Interviewer: A lone tyrosine sits among the helices of our target, a DUF465 domain-containing protein from Robiginitomaculaceae. The binder is a nanobody, numbered sequentially rather than by an antibody scheme.

The target sequence: MSDDHSSDLPNVANDEAAEPSREELEALLEKLRLEHRRVDLEIDALIETGVSDVLKIRRMKKIKLSMKDQIVYLENQLTPDIIA

The starting binder: EVQLLESGGGEVQPGGSLRLSCAASGFTVDENELSWYRQAPGKQREWVSTILINDITVYAESVKGRFTISRDNAKNTLYLQMSSLRAEDTAVYYCAKSKYPDPDGPVELFNYPYWGQGTLVTVKP

The two are predicted to dock like this:
């Protein structure tokens, strides 16, 4: 039971969707790292003050985890050592 | 089911402005990676801009400073505000949703299996 990803090879020119350039991906990674740290500090401040809004802290932690996953993905994509 | 419906395209003079909308159903715009792409006749589909879950945005160099991606979570709608339009901005514009639908799945940035039908923007010469 394999995934139905059709084909690894493009066979139609209009299926070519350009992705962001390496420079654009590097800029995004920098933004994500900065925002991840900013959200981390904000969560720490809310916890330290004894803020009772547990739903806000939970949402912010979810956002932080999503950013970490995106950071890891981009770090892996930007690793040189790929044929073609 | 996931559906994306673009609107707001039309004819505009050079230097003009348009706002494109992408009404989303089957998912929430605030928990997804969303992008705008465009395709001029006879050309490859070109990435325009992406907005991530924490409203982090990134733009193609050709549109940076002129286009703004945003979303309205209450209306579940993605926007592309275009200004200082040029003839080379003439294209069909598509919104697209990444495969990454929730935090429990693997993250695959810039992988867009879901697309709208597109809206035509024509910038008169």
């Amino acid at each position: 039971m394999s995934d139905d990803h059709s084909s690894d090879l493009p066979n139609v020119a209009n299926d070519e969707a350009a992705e962001p350039s390496r420079e654009e991906l590097e800029a995004l990674l920098e933004k994500l790292r900065l925002e991840h740290r900013r959200v981390d500090l904000e969560i720490d401040a809310l916890i330290e003050t004894g803020v009772s809004d547990v739903l806000k802290i939970r949402r912010m932690k979810k956002i932080k985890l999503s950013m970490k996953d995106q950071i890891v993905y981009l770090e892996n994509q930007l690793t040189p050592d790929i044929i073609a | 089911e996931v559906q994306l419906l673009e609107s707001g395209g039309g004819e505009v003079q050079p230097g003009g402005s348009l706002r494109l909308s992408c009404a989303a159903s089957g998912f929430t715009v605030d928990e997804n990676e969303l992008s705008w792409y465009r395709q001029a006749p006879g050309k490859q589909r070109e990435w325009v801009s992406t907005i991530l879950i924490n409203d982090i945005t990134v733009y193609a160099e050709s549109v940076k400073g002129r286009f703004t991606i945003s979303r309205d979570n209450a209306k579940n709608t993605l926007y592309l505000q275009m200004s200082s339009l040029r003839a080379e901005d003439t294209a069909v514009y598509y919104c697209a949703k990444s495969k990454y639908p929730d935090p429990d799945g693997p993250v695959e940035l810039f992988n867009y299996p879901y697309w709208g039908q597109g809206t035509l923007v024509t910038v008169k010469p």

Designer: Every structure and binding effect discussed here is computed rather than measured. Residues belong to the binder unless marked as the target's.

Interviewer: In the CDR2 loop, Leu52 rests on target Leu28 and Leu32, and Asn54 on target Met67. Does L52D/N54T sacrifice binding strength?

Designer: Yes, predicted strength falls sharply, and no reliable pose emerges. A carboxylate probably suits those leucines poorly, though N54T may contribute.

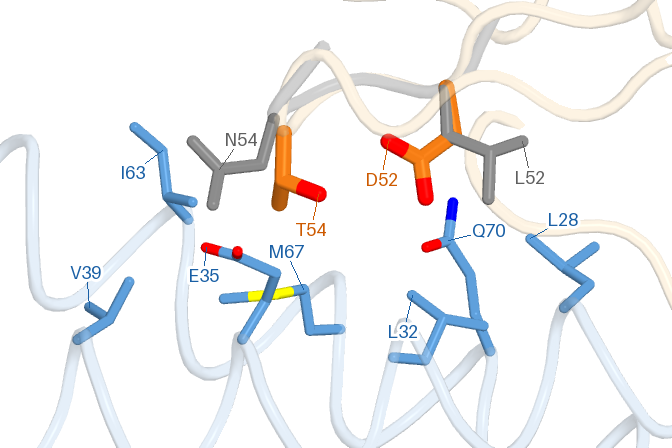
L52D/N54T overlaid on the earlier pose near target Leu28, Leu32 and Met67, with old side chains gray, new ones orange and target residues blue. Each close-up shows one of several predicted models, with close polar atoms joined by dashes; the discussion ignores those that don't recur across predictions.

Interviewer: What's the likely effect of D30S/L52T, which changes that same leucine and CDR1's Asp30, a residue grazing target Arg59?

Designer: Likely a large loss in binding, with the binder's placement uncertain. Threonine may be too small and polar for the leucine patch, but its effect isn't isolated.

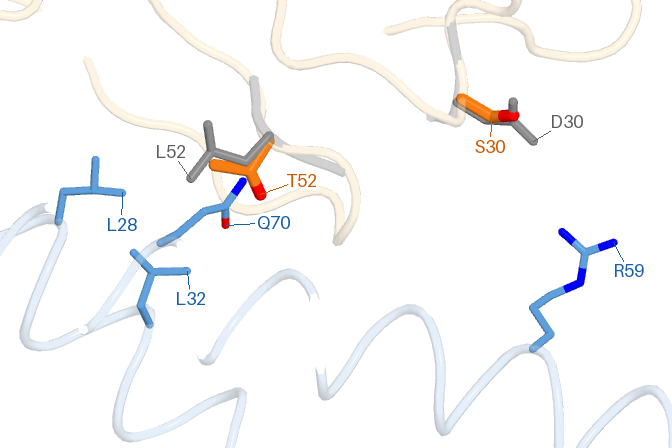
D30S/L52T overlaid on the earlier pose near target Leu28, Leu32 and Arg59.

Interviewer: In CDR3, Tyr100 skims target Ser66, Asp69 and Gln70, while Val107 and Leu109 both press on target Gln70 and that tyrosine, Tyr73. Does Y100V/V107I/L109W push affinity up or down?

Designer: Far down, in the prediction, with no dependable pose to inspect. Tryptophan's bulk may crowd the helix, though any of the three could be responsible.

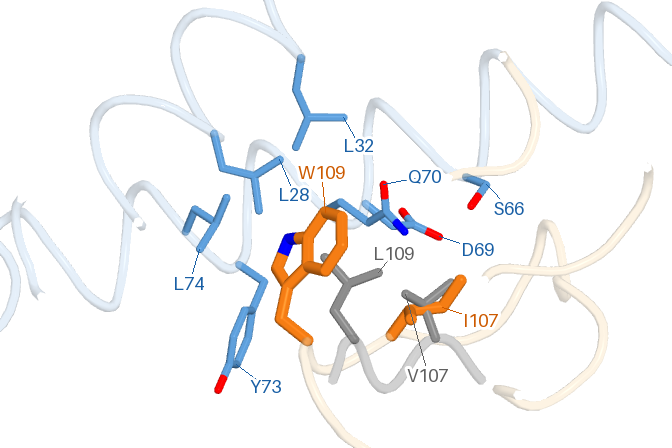
V107I and L109W beside target Gln70, Tyr73 and Leu74.

Interviewer: CDR1's Glu31 forms a salt bridge with target Lys62. Is E31Y/N54F/Y100F, which also revisits Asn54 and Tyr100, an upgrade for binding?

Designer: No, it's a predicted sideways move. Tyr31 hydrogen-bonds to target Arg59, Phe54 covers target Val39 and Ile63, and Phe100 meets target Gln70. These contacts may merely offset those given up.

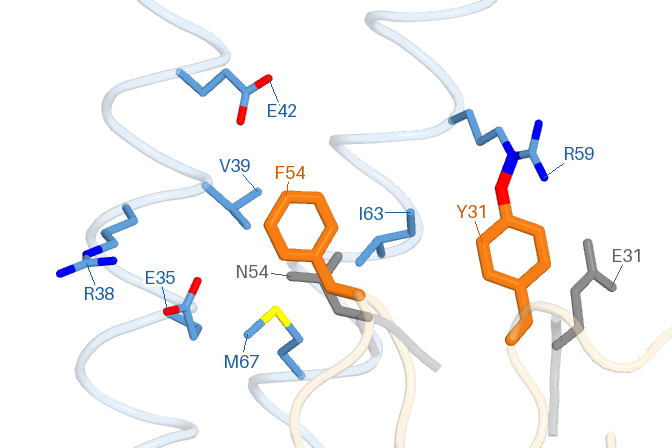
E31Y and N54F near target Val39, Arg59 and Ile63.

Interviewer: Evaluate the effect of L52I/P103D on affinity. Leu52 lies on the target's leucine pair, and CDR3's Pro103 makes no lasting contact.

Designer: Predicted affinity decreases steeply, and the pose is unresolved. Losing proline might loosen CDR3, or the added charge might be unwelcome, but this candidate can't separate the mutations. The start remains the current lead.

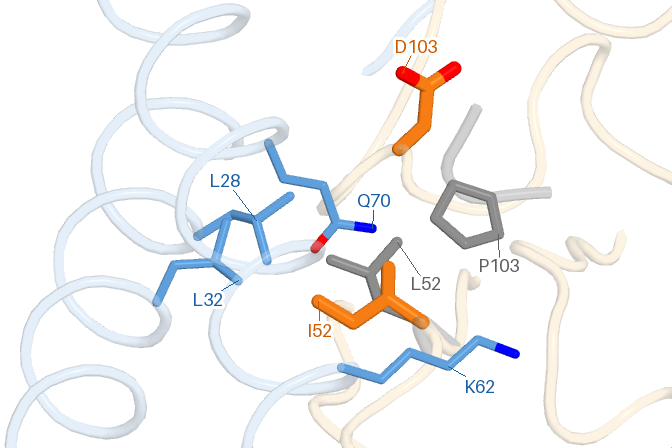
L52I/P103D overlaid on the earlier pose near target Leu28, Leu32 and Lys62.

Interviewer: Does Y100D alone sacrifice strength, given Tyr100's light touch on target Ser66, Asp69 and Gln70?

Designer: No, predicted strength improves, making this the current lead. Asp100 has no stable contact itself. Elsewhere, Asn54 and Thr57 gain hydrogen bonds to target Ser66 and Lys31 respectively, while Leu52 leaves target Leu28. The benefit seems indirect, perhaps from the binder settling differently.

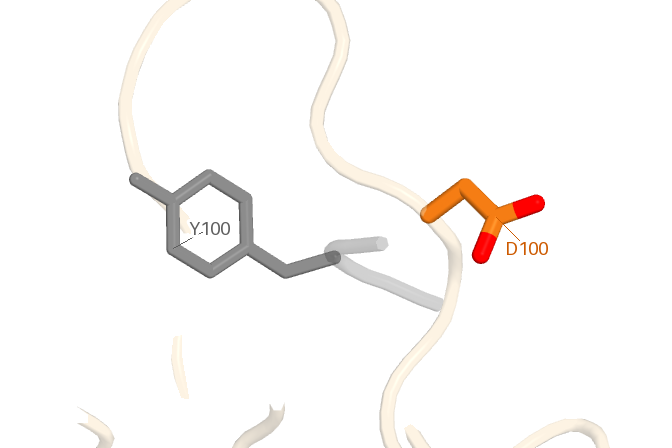
Y100D, with the old binder overlaid on the new pose and no target residue near enough to draw.

Interviewer: CDR3's Phe110 nestles against target Pro20, Leu25 and Leu28, while Tyr112 has no regular partner. CDR2's Tyr59 brushes target Glu24. What's the likely effect of Y59F/F110L/Y112R?

Designer: Likely a large loss in binding. Leu110 keeps those neighbors and Arg112 forms a salt bridge with target Glu24, but the pose moves and Asn54 loses its bond to target Ser66. Leucine may fill the hydrophobic patch less well, or arginine may pull the binder askew.

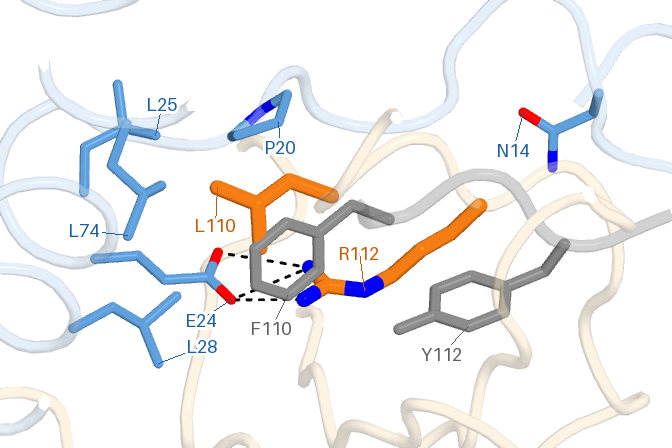
F110L and Y112R near target Pro20, Glu24, Leu25 and Leu28.

Interviewer: Does Y59S/E108R/L109I move affinity up or down? Besides Tyr59, it changes CDR3's Glu108, on target Tyr73, and Leu109, on target Gln70, Tyr73 and Leu74.

Designer: Down, as modelled. All three keep their partners, although Thr57 loses a hydrogen bond to target Lys31. The contacts offer little explanation beyond that.

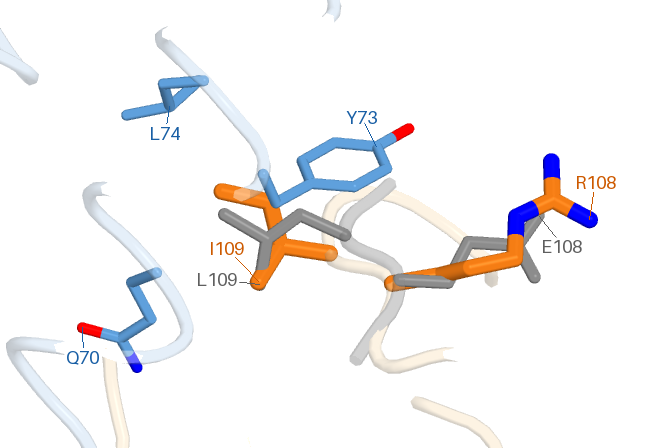
E108R and L109I beside target Gln70, Tyr73 and Leu74.

Interviewer: Leu52 now touches target Leu32 and Gln70, Asn54 hydrogen-bonds to target Ser66 and Gln70, and CDR2's Thr57 bonds to target Lys31. Is L52I/N54H/T57Q an upgrade?

Designer: Yes, it's a predicted upgrade, and all three join Y100D in the current lead. Ile52 reaches target Leu28 and Leu32, His54 spans target Glu35, Val39, Ile63 and Met67, and Gln57 retains a backbone bond to target Lys31. Broader packing plausibly outweighs the lost hydrogen bonds, though no single mutation earns the credit. Isoleucine's acceptance here casts suspicion on P103D earlier.

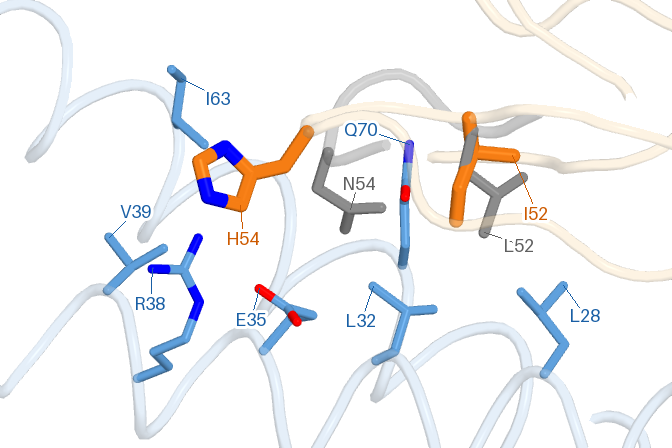
L52I and N54H near target Leu28, Leu32, Glu35 and Ile63, with the old binder overlaid on the new pose.

Interviewer: Evaluate V107T/E108H. Val107 lies against target Asp69 and Gln70, and Glu108 against target Tyr73.

Designer: No discernible effect on computed affinity, so the current lead stays. Thr107 keeps both contacts, while His108 only grazes the ring. Threonine resembles valine in shape, which probably suffices beside polar neighbors.

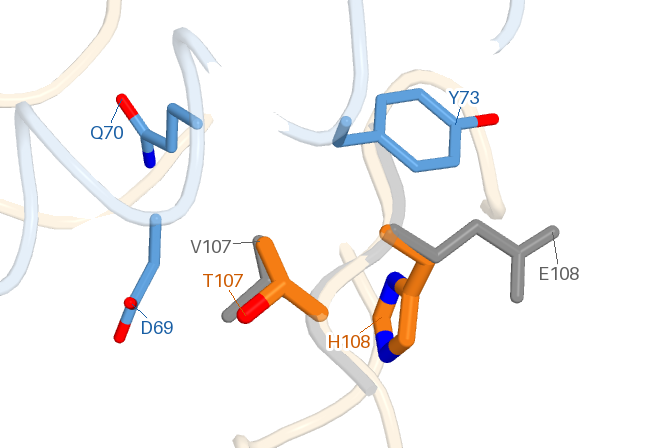
V107T/E108H beside target Asp69, Gln70 and Tyr73.

Interviewer: His54 stretches from target Glu35 to Met67, whereas CDR3's Pro101 has no persistent contact. Does H54G/P101S sacrifice strength?

Designer: Yes, a great deal of predicted strength. Gly54 hardly reaches the target, and Ser101 finds no partner. Removing the ring probably leaves a gap, though losing proline could also unsettle CDR3.

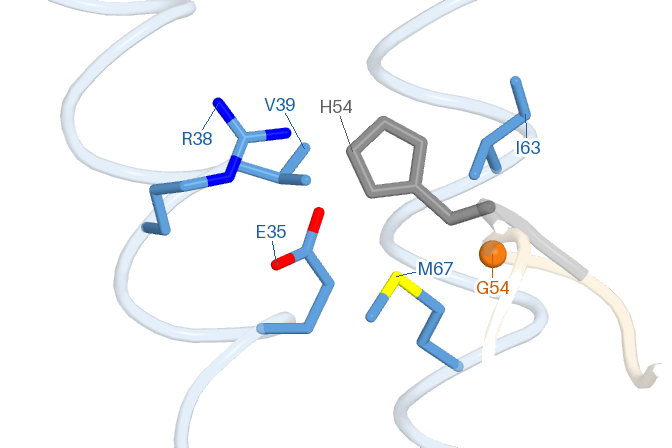
H54G near target Glu35, Val39, Ile63 and Met67.

Interviewer: What's the likely effect of Q57N/V58L/F110Y? Gln57's backbone bonds to target Lys31, neighboring Val58 touches target Leu28, and Phe110 sits on target Pro20, Leu25 and Leu28.

Designer: Likely a large loss in binding, although those contacts persist and Leu58 adds more. Tyr110's hydroxyl may be costly in nonpolar surroundings, and framework Glu61 now approaches target Glu24, which could repel it.

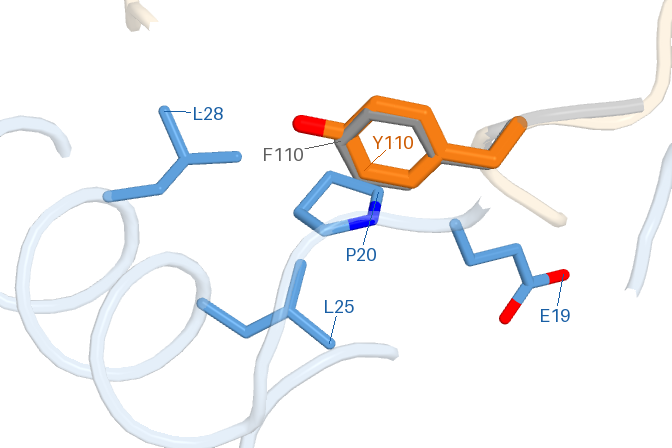
F110Y near target Pro20, Leu25 and Leu28.

Interviewer: Glu31 currently holds no steady contact, and Gln57 has its backbone bond to target Lys31. Does E31N/Q57T push affinity up or down?

Designer: Up, by the prediction, and this becomes the current lead. Asn31 just brushes target Ile63, and the restored Thr57 keeps the backbone bond. These contacts don't explain the gain.

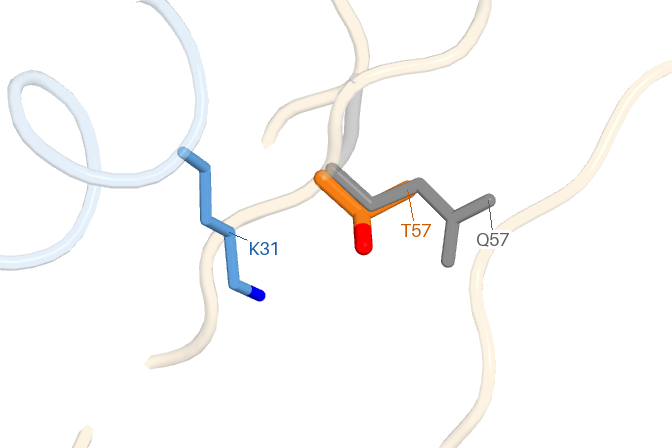
Q57T beside target Lys31.

Interviewer: Ile52 covers target Leu28 and Leu32, and Glu108 leans on target Tyr73. Is I52T/E108Q an upgrade?

Designer: No, it's a large predicted downgrade. Gln108 stays on the tyrosine, but Thr52 keeps only a faint touch on target Leu28, and the binder shifts. Together with the earlier polar substitutions, this suggests position 52 needs a hydrophobic side chain.

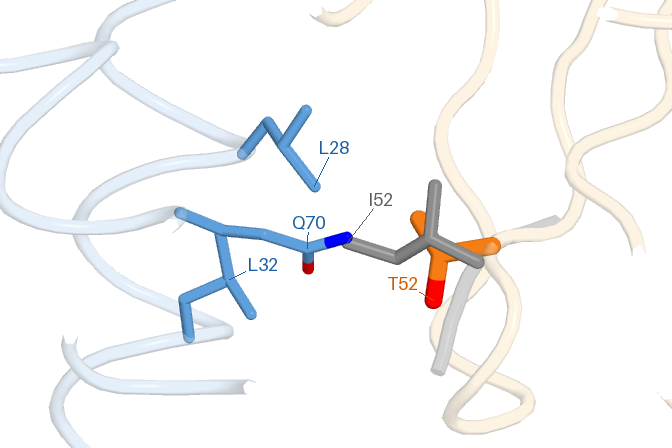
I52T near target Leu28, Leu32 and Gln70.

Interviewer: Evaluate I52V/I56R/V107T. CDR2's Ile56 lies along target Lys31, Leu32 and Glu35, Ile52 on the target's leucine pair, and Val107 on target Asp69 and Gln70.

Designer: Modelled affinity decreases. Arg56 and Thr107 keep their partners, but Val52 loses target Leu32, and His54 loses target Val39. Valine may be too short, and arginine may sit uneasily beside the lysine's positive charge.

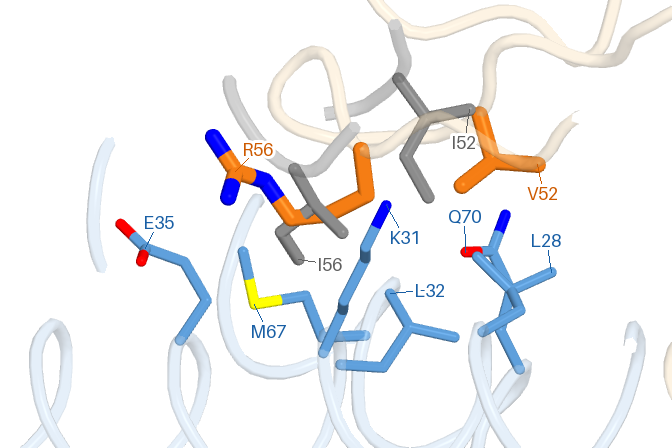
I52V and I56R near target Leu28, Lys31, Leu32 and Glu35.

Interviewer: Does H54L/I56H sacrifice strength? His54 now hydrogen-bonds to target Glu35 on top of its packing, and Ile56 contacts target Lys31, Leu32 and Glu35.

Designer: Yes, expected strength drops heavily. Leu54 loses that bond and target Val39, while His56 loses target Leu32. Each side chain probably suits its surroundings less well, but their shares are unclear.

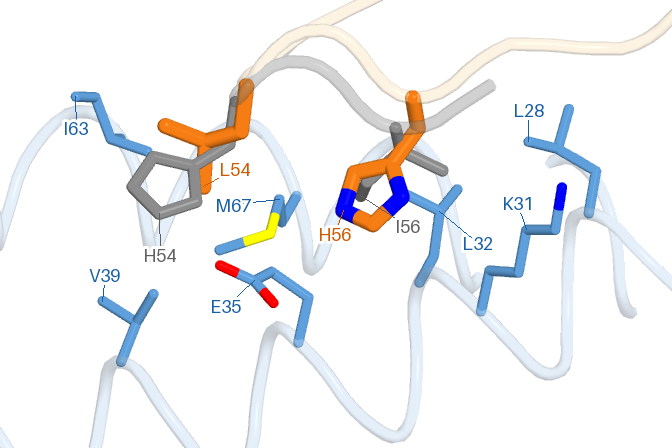
H54L/I56H near target Leu32, Glu35, Val39 and Ile63.

Interviewer: What's the likely effect of L109G? Leu109 fits against target Gln70, Tyr73 and Leu74, with a backbone hydrogen bond to the tyrosine.

Designer: Likely a large loss in binding. The hydrogen bond survives, but the packing disappears, and Val107 loses target Gln70. This single mutation shows that the leucine matters, probably through burial, although glycine may also loosen the loop.

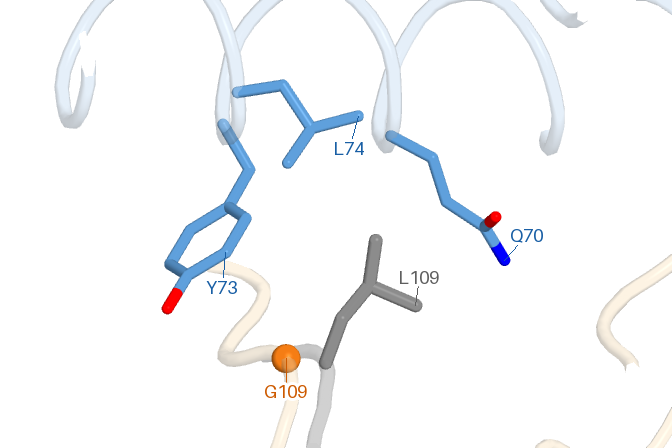
L109G beside target Gln70, Tyr73 and Leu74.

Interviewer: With Ile56 on target Lys31, Leu32 and Glu35, and Phe110 on target Pro20, Leu25 and Leu28, does I56R/F110Y send affinity up or down?

Designer: Far down, as computed, leaving no trustworthy pose. Both mutations bring polar groups to hydrophobic contacts, a plausible cause, though neither appears alone in any candidate.

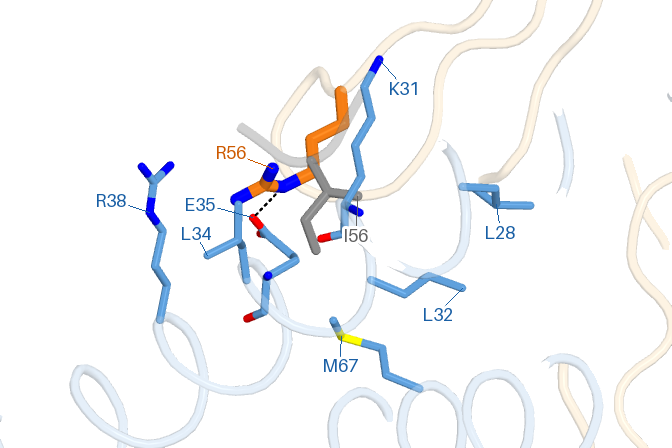
I56R near target Lys31, Leu32 and Glu35.

Interviewer: Which candidate ranks highest overall?

Designer: The one carrying E31N/L52I/N54H/Y100D, with position 57 back at threonine. It is predicted to bind far better than the start, with a confidently modelled interface.

Its sequence: EVQLLESGGGEVQPGGSLRLSCAASGFTVDNNELSWYRQAPGKQREWVSTIIIHDITVYAESVKGRFTISRDNAKNTLYLQMSSLRAEDTAVYYCAKSKDPDPDGPVELFNYPYWGQGTLVTVKP

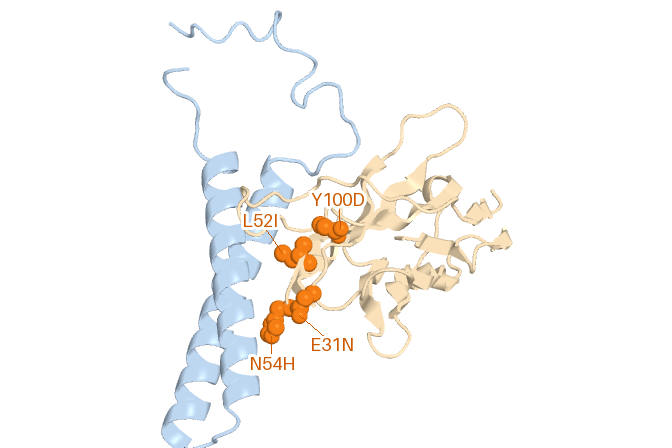
The whole final complex, with the target pale blue, the binder pale orange and side chains that differ from the start as orange spheres.

Interviewer: What does this target want from a binder?

Designer: The predictions favor close, largely hydrophobic packing from CDR2 and CDR3. In CDR2, that means isoleucine or leucine at 52 for target Leu28 and Leu32, isoleucine at 56 alongside, and histidine at 54, whose ring packs between helices while hydrogen-bonding to target Glu35. In CDR3, they favor Leu109 against target Tyr73 and Leu74, Phe110 against target Pro20, Leu25 and Leu28, and aspartate over tyrosine at 100, despite its lack of steady contact. Positions 107 and 108 look more tolerant.

They disfavor glycine at 109 and, judging from combined mutations, glycine at 54 and more polar residues at 52, 56 or 110. An added salt bridge or extra contact is not enough by itself to improve predicted binding.